# Mutating a minibinder against a heptose bisphosphate phosphatase

How do you grip a surface where charged and greasy side chains sit side by side? This site on D,D-heptose 1,7-bisphosphate phosphatase, from a Bacteroidia bacterium, mixes acids, bases and hydrophobic residues, so a binder has to bury nonpolar surface without stranding charges. All structures and binding changes here are computed by a model, not measured.

Target sequence: MKKAVFLDRDGVINREMNAYVFNRKDFEILPDVAEALALLKLNGYILIIISNQSGIGRGLYKIQDVEKLHKYLRKYLKSAGIVIKEIYYCVHHPESGNCICRKPDSLLVEKALARFNINAGDSWFIGDKERDVLAGEKAGVNGILIEQNTSLLEAVMRIPGLKLK

Starting minibinder, 88 residues: MSSEEKLFQKFLERLEKRIVKLAEKKDAEALISLVKELAIHSHSKWWKKVKKGIIKRIRAKFKDGSKEKLAEVLFDALDGLAEDDDDE

Predicted starting complex, target first:
């Protein structure tokens, strides 16, 4: 079985702006993200992003806007030798009906575990909101809660047994 | 049973529980939305296996007829998505 690190997008990968981030001008990849992800790759972790994109459900932006940002992110990380295995996101807003795929629901984590044959107990979810950690924990994935816009490298250092180089 | 197959069956079981809960609330819109959400960014081969597996489980769950109408709506929606997979 494989092992993974699940990551929130906003506040972990890119700067949380306390606003919807849907265009390139607002999409700032945080410092040391590439270094943190390279360390995870060195340790044999699959990298998976899971985010809530409720602005789509509110009609504020479209799936195409999010896909453009994710294409840019993949290109940026690829230039540093890093591959994101998959990016899942929920398009629903809590006010727009019965959504059961939005975090803290574990559905998207469960999808990734089954699709990629991942051992949940060997895996981690790093997020800046309690709902991220809870989404992971409901699927048996260990949680690391960080403050938004802080060092991802420091967060990954909390994973036991990491080789640094 | 392989670890890969065990994880897949666990996923189907958890998905089935979510579908049953929504069906008990008679929320066809949420059921269709759930299926569409799962199809977004899914690998077509893997997604076909999910659809086949969940259809089988749901048909077995709703045989008693008390929720047969809602189950028929769900099956039609799932079968429609399966046919659309050929538009690569």

Mutations are always in the binder, and each design is compared with the parent sequence, meaning the best one so far.

## S3I, F11M and H41L

Binder S3 touches target M1, and F11 lies against target E110, K111 and A114. In a binder loop, H41 hydrogen-bonds to target E67, Y89 and, through its backbone, R115.

The design is predicted to weaken binding greatly and is dropped. The model cannot place it reliably. Losing the F11 ring or the polar H41 side chain could each be responsible.

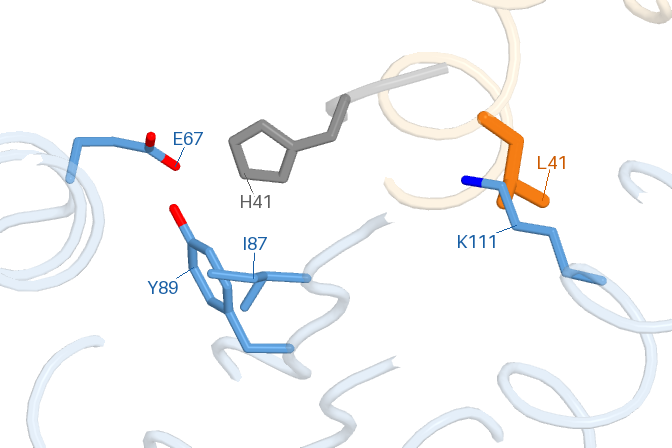
H41L overlaid on the parent's pose near target E67, Y89 and K111, with the old side chain gray, the new one orange and target residues blue. Throughout, dashed lines are the polar contacts of just the one model drawn; a bond that most other predictions lack is treated as absent in the text.

## E37I

On binder helix 2, E37 rests against target C90, H92 and C101, hydrogen-bonding to H92.

This mutation is predicted to strengthen binding and enters the parent sequence. I37 contacts target H92, I100 and C101, and its backbone bonds to K111. Binder L7 and L34 also gain packing, though D27 loses its bond to target N98. This largely nonpolar patch probably suits a branched hydrocarbon better than a carboxylate, which is costly to strip of water.

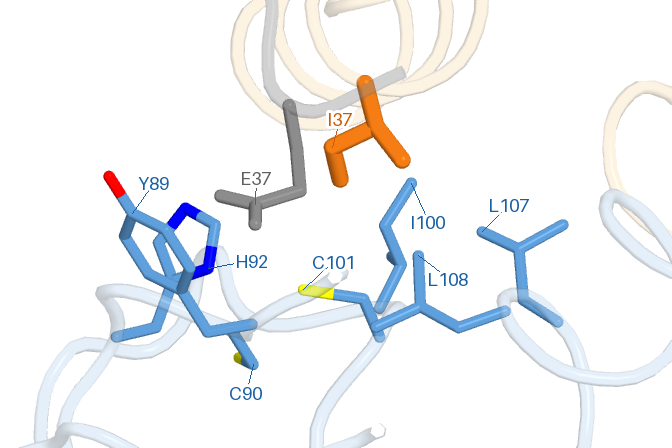
E37I beside target C90, H92, I100 and C101.

## E4F, F11D and R14E

All three sit on binder helix 1. E4 touches target N117, F11 covers the stretch around A114, and R14 forms a salt bridge with E110 and a hydrogen bond to the K138 backbone.

Predicted binding weakens sharply, so the parent stays. No credible pose emerges. Placing new acids beside target E110 is a plausible cause.

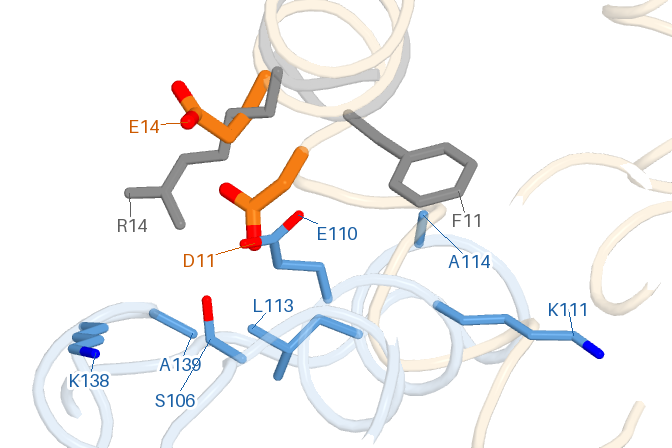
F11D and R14E superimposed on the parent's pose near target E110, K111, A114 and K138.

## I40T, H41K and E88D

The backbone of binder I40 bonds to target K111. In the current parent, H41 bonds to target E86 and R115, while binder E88 has no lasting contact.

Together these are predicted to strengthen binding, and all three are carried forward. K41 forms a salt bridge with target E67, lies along E86 and Y88, and bonds to the I87 backbone, while its own backbone bonds to Y88 and R115. T40 keeps the K111 bond, and D88 only grazes target R115. Lysine's reach and charge look like the explanation, although it is not tested alone.

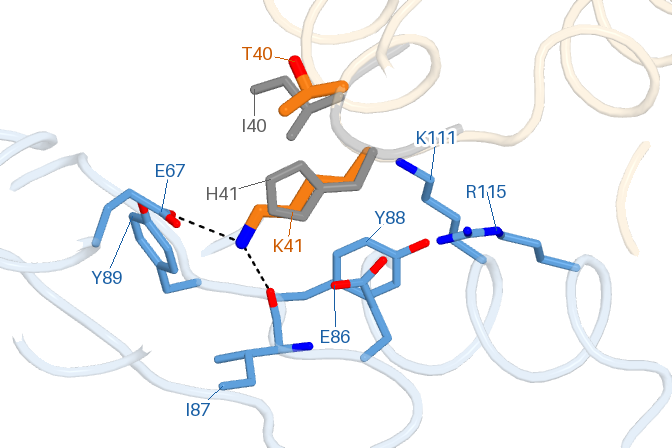
H41K and I40T among target E67, E86, I87, Y88, K111 and R115.

## R14E

Here the only change is to binder R14, the partner of target E110 and the K138 backbone.

The charge reversal is enough to weaken predicted binding severely, and it is rejected. E14 still touches target E110 but makes neither polar interaction. Binder R18 also loses its bridge to E110, and a new one from binder K10 does not compensate. Repulsion between the glutamates likely adds to the cost of removing arginine.

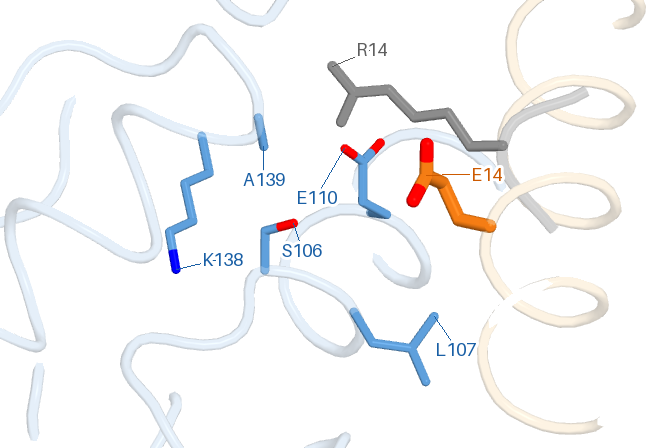
R14E next to target L107, E110 and K138.

## L7Y, F11K and D88L

Binder L7 nestles among target M1, L113, A114 and N117, with F11 a helical turn away on A114. Binder D88 brushes target R115.

A large predicted loss of binding leaves the parent unchanged. The complex has no dependable pose. Tyrosine may crowd position 7, and lysine at 11 would bring positive charge close to target K111.

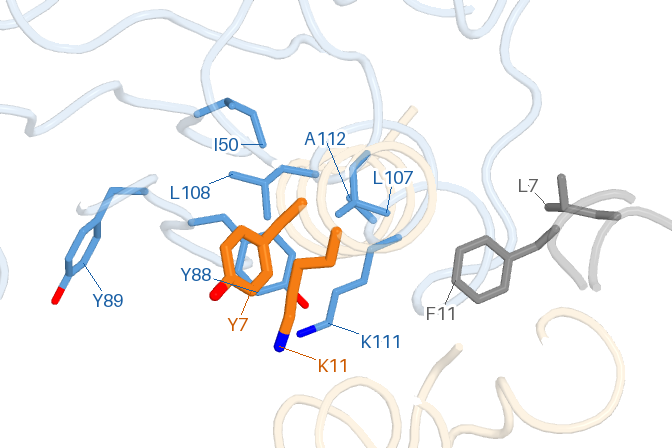
L7Y and F11K laid onto the parent's pose, with target Y88, Y89, L107 and K111.

## D27G, L38F and S42A

Binder D27 hardly reaches target N98. The L38 backbone and S42 both hydrogen-bond to target K111.

This combination is predicted to weaken binding and is set aside. None of the new residues holds a steady contact, and binder R14 loses its bond to target K138. Alanine lacks serine's hydroxyl, and a bulkier residue at 38 may shift the backbone away from target K111.

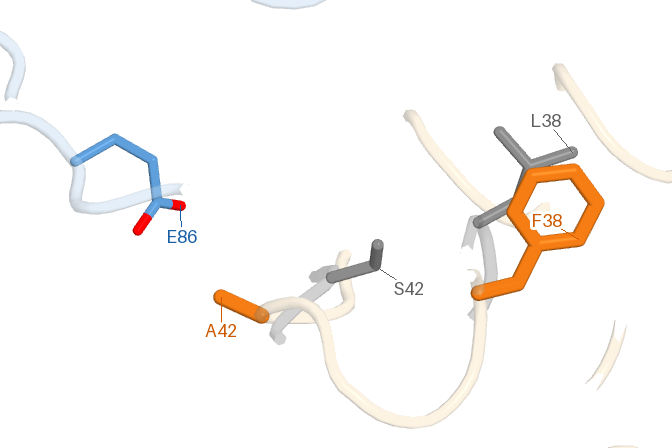
S42A and L38F near target E86, with the parent laid onto the new pose.

## F11I, R18E and I37W

Besides F11 on target A114, this design alters binder R18, which bridges to target D105 and E110, and I37, now packed against target I100, C101 and L107.

Binding is predicted to be far weaker, and nothing is kept. With no trustworthy pose, the suspects remain a lost ring, an acid facing acids and an oversized tryptophan.

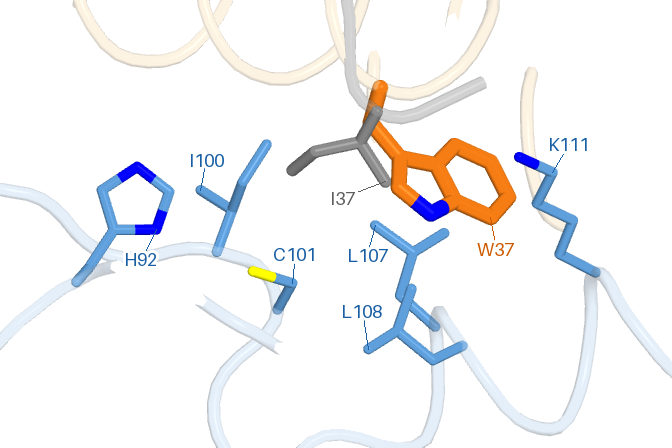
I37W overlaid on the parent's pose beside target H92, I100, C101 and L107.

## S33D, W46F and K69E

Binder S33 skims target H92 and I100. W46, on helix 3, leans on target K111, A114 and R115, while K69 makes no persistent contact.

The model predicts stronger binding, so all three join the parent sequence. F46 touches the same residues as tryptophan, D33 remains marginal and E69 has no steady partner. The contacts do not explain the gain.

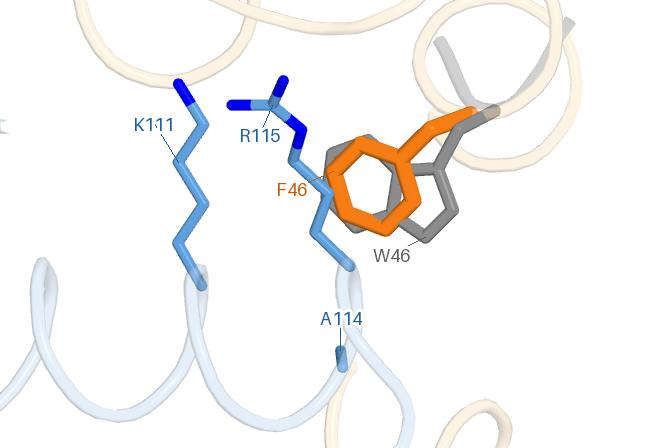
W46F against target K111, A114 and R115.

## E4D, R18P and D88N

Binder E4 rests on target N117, and R18 pairs with target D105 and E110 while touching L107. D88 now has no regular partner.

These mutations are predicted to weaken binding heavily and are discarded. D4 keeps its contact and N88 grazes target R74 and E86, but P18 loses hold of the target, even as binder R14 picks up D105. Proline probably costs both the salt bridges and the regularity of helix 1.

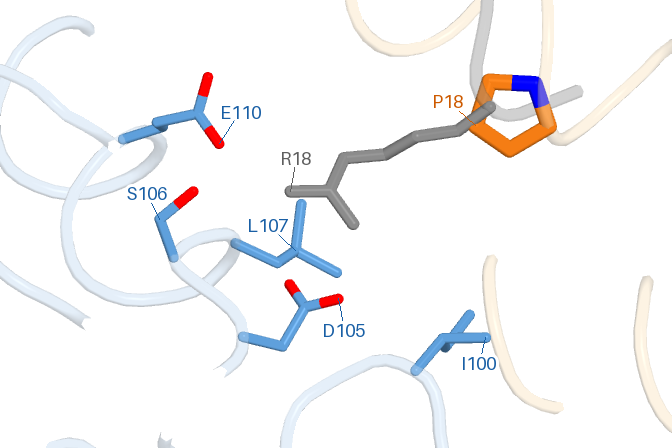
R18P near target D105, L107 and E110.

## E4L, F11K and F46I

Binder E4 contacts target N117, while the rings of F11 and F46 both press on target K111 and A114.

The parent is retained, as predicted binding falls steeply. Again the model finds no convincing placement. Removing both rings may leave this target helix poorly covered.

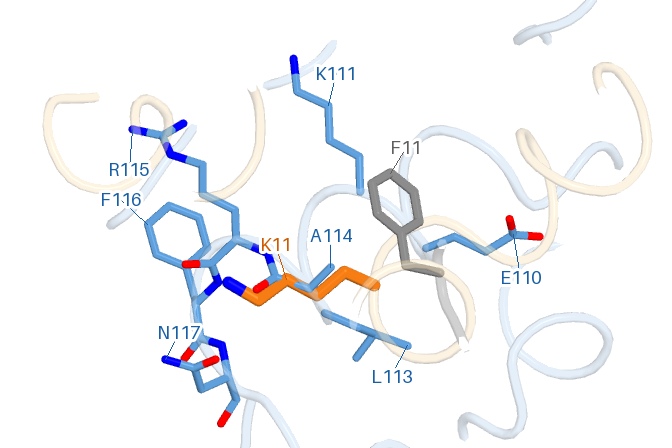
F11K superimposed on the parent's pose by target E110, K111, A114 and R115.

## S3M, L34F and S42E

Binder S3 touches target M1, L34 sits on target I100 and L107, and S42 bonds to target K111.

The design is predicted to bind much more weakly and goes no further. M3 and F34 keep the old partners, and E42 even forms salt bridges with target K111 and R115 and a hydrogen bond to Y88. However, binder K41 loses target Y88, and I37 loses L107. The larger side chains may displace their neighbors.

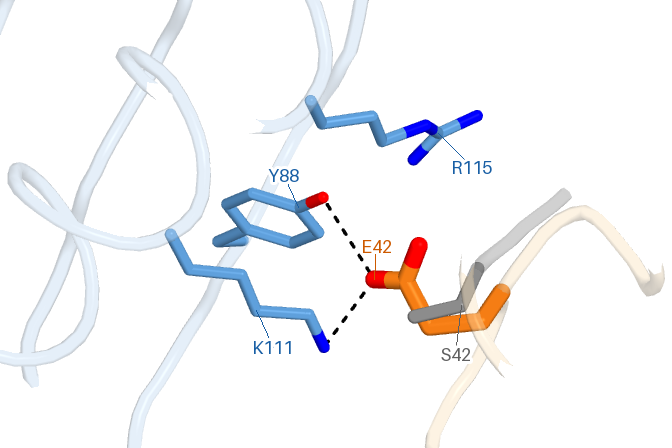
S42E with target Y88, K111 and R115.

## L7Q, K41H and S44K

Binder L7 packs around target L113 and A114, and K41 links target E67 with the E86–Y88 strand. S44 has no stable contact.

Weaker binding is predicted, so the parent stands. Q7 bonds to the backbones of target L113 and I118 but packs only on L113. H41 trades the target E67 salt bridge for a hydrogen bond and loses I87, while K44 finds no partner. Reduced packing and the lost charge pair could both contribute.

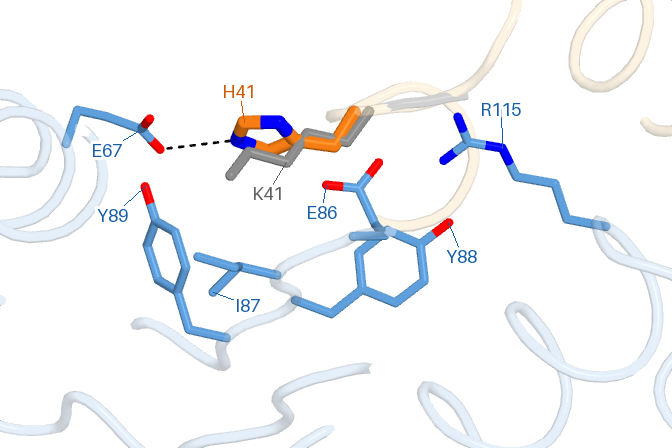
K41H near target E67, E86, I87 and Y88.

## S3D, E29V and D88N

Binder S3 lies against target M1, and neither E29 nor D88 consistently touches the target.

Predicted binding is essentially unchanged, and the parent is kept. D3 still meets target M1, while V29 and N88 stay unengaged, suggesting that these peripheral positions are tolerant.

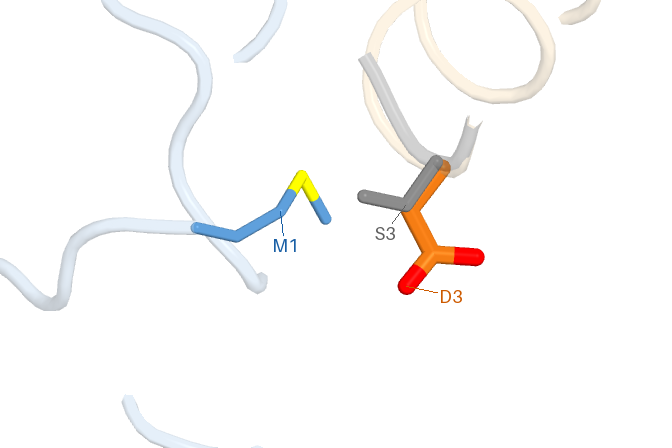
S3D beside target M1.

## L7V, E29T and S42D

Binder L7 spans target M1, L113, A114 and N117, E29 has no steady partner, and S42 bonds to target K111.

The set is predicted to weaken binding and is not adopted. V7 loses target A114 and N117, probably because it is shorter, and T29 remains out of contact. D42 bridges to target R115 in place of the K111 bond, and binder K41 again loses target Y88.

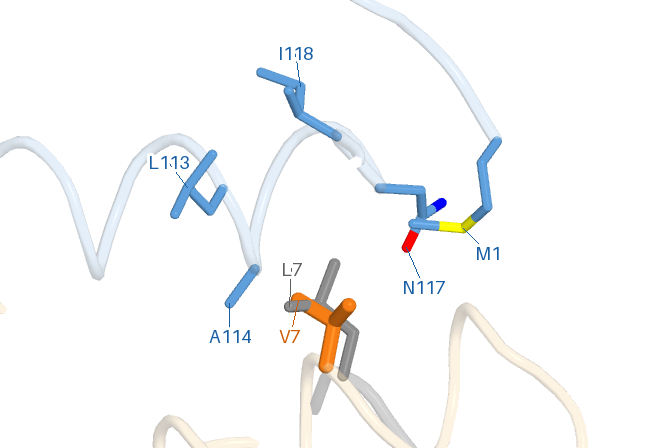
L7V among target M1, L113, A114 and N117.

## What this target wants

The best design carries S33D, E37I, I40T, H41K, W46F, K69E and E88D. It has a confidently modelled interface and is predicted to bind far more strongly than the start.

Final sequence: MSSEEKLFQKFLERLEKRIVKLAEKKDAEALIDLVKILATKSHSKFWKKVKKGIIKRIRAKFKDGSKEELAEVLFDALDGLAEDDDDD

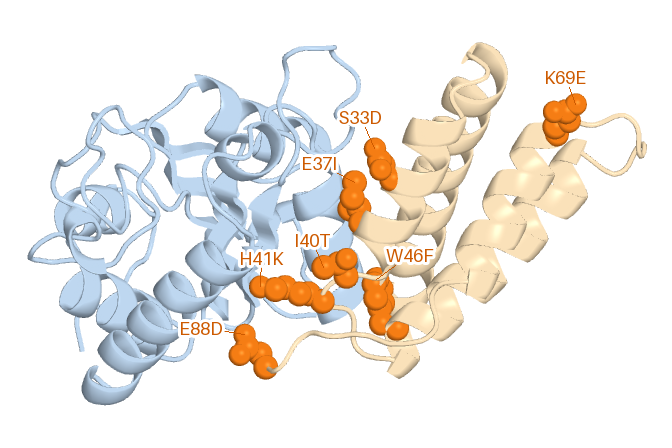
The final complex, with the target pale blue, the binder pale orange and the mutated side chains as orange spheres.

The predictions favor leucine at binder position 7 and phenylalanine at 11 and 46 along the target helix around A114, with L34 and I37 covering target I100 and L107. Every design replacing F11 loses its pose, though always alongside other mutations.

They also favor positive charge facing the target's acids: R14 and R18 at E110 and D105, and K41 at E67. Target K111 is best served by the backbone of binder residues 37, 38 and 40 and a small serine at 42. The firmest evidence is for I37 and R14, the positions tested singly.

The things to avoid appear to be acids at 14 or 18, proline in helix 1 and extra bulk at 34, 37 or 38. An acid at 42 also looks unhelpful: both designs with one gain a salt bridge, yet lose the contact between binder K41 and target Y88 and are predicted to bind more weakly.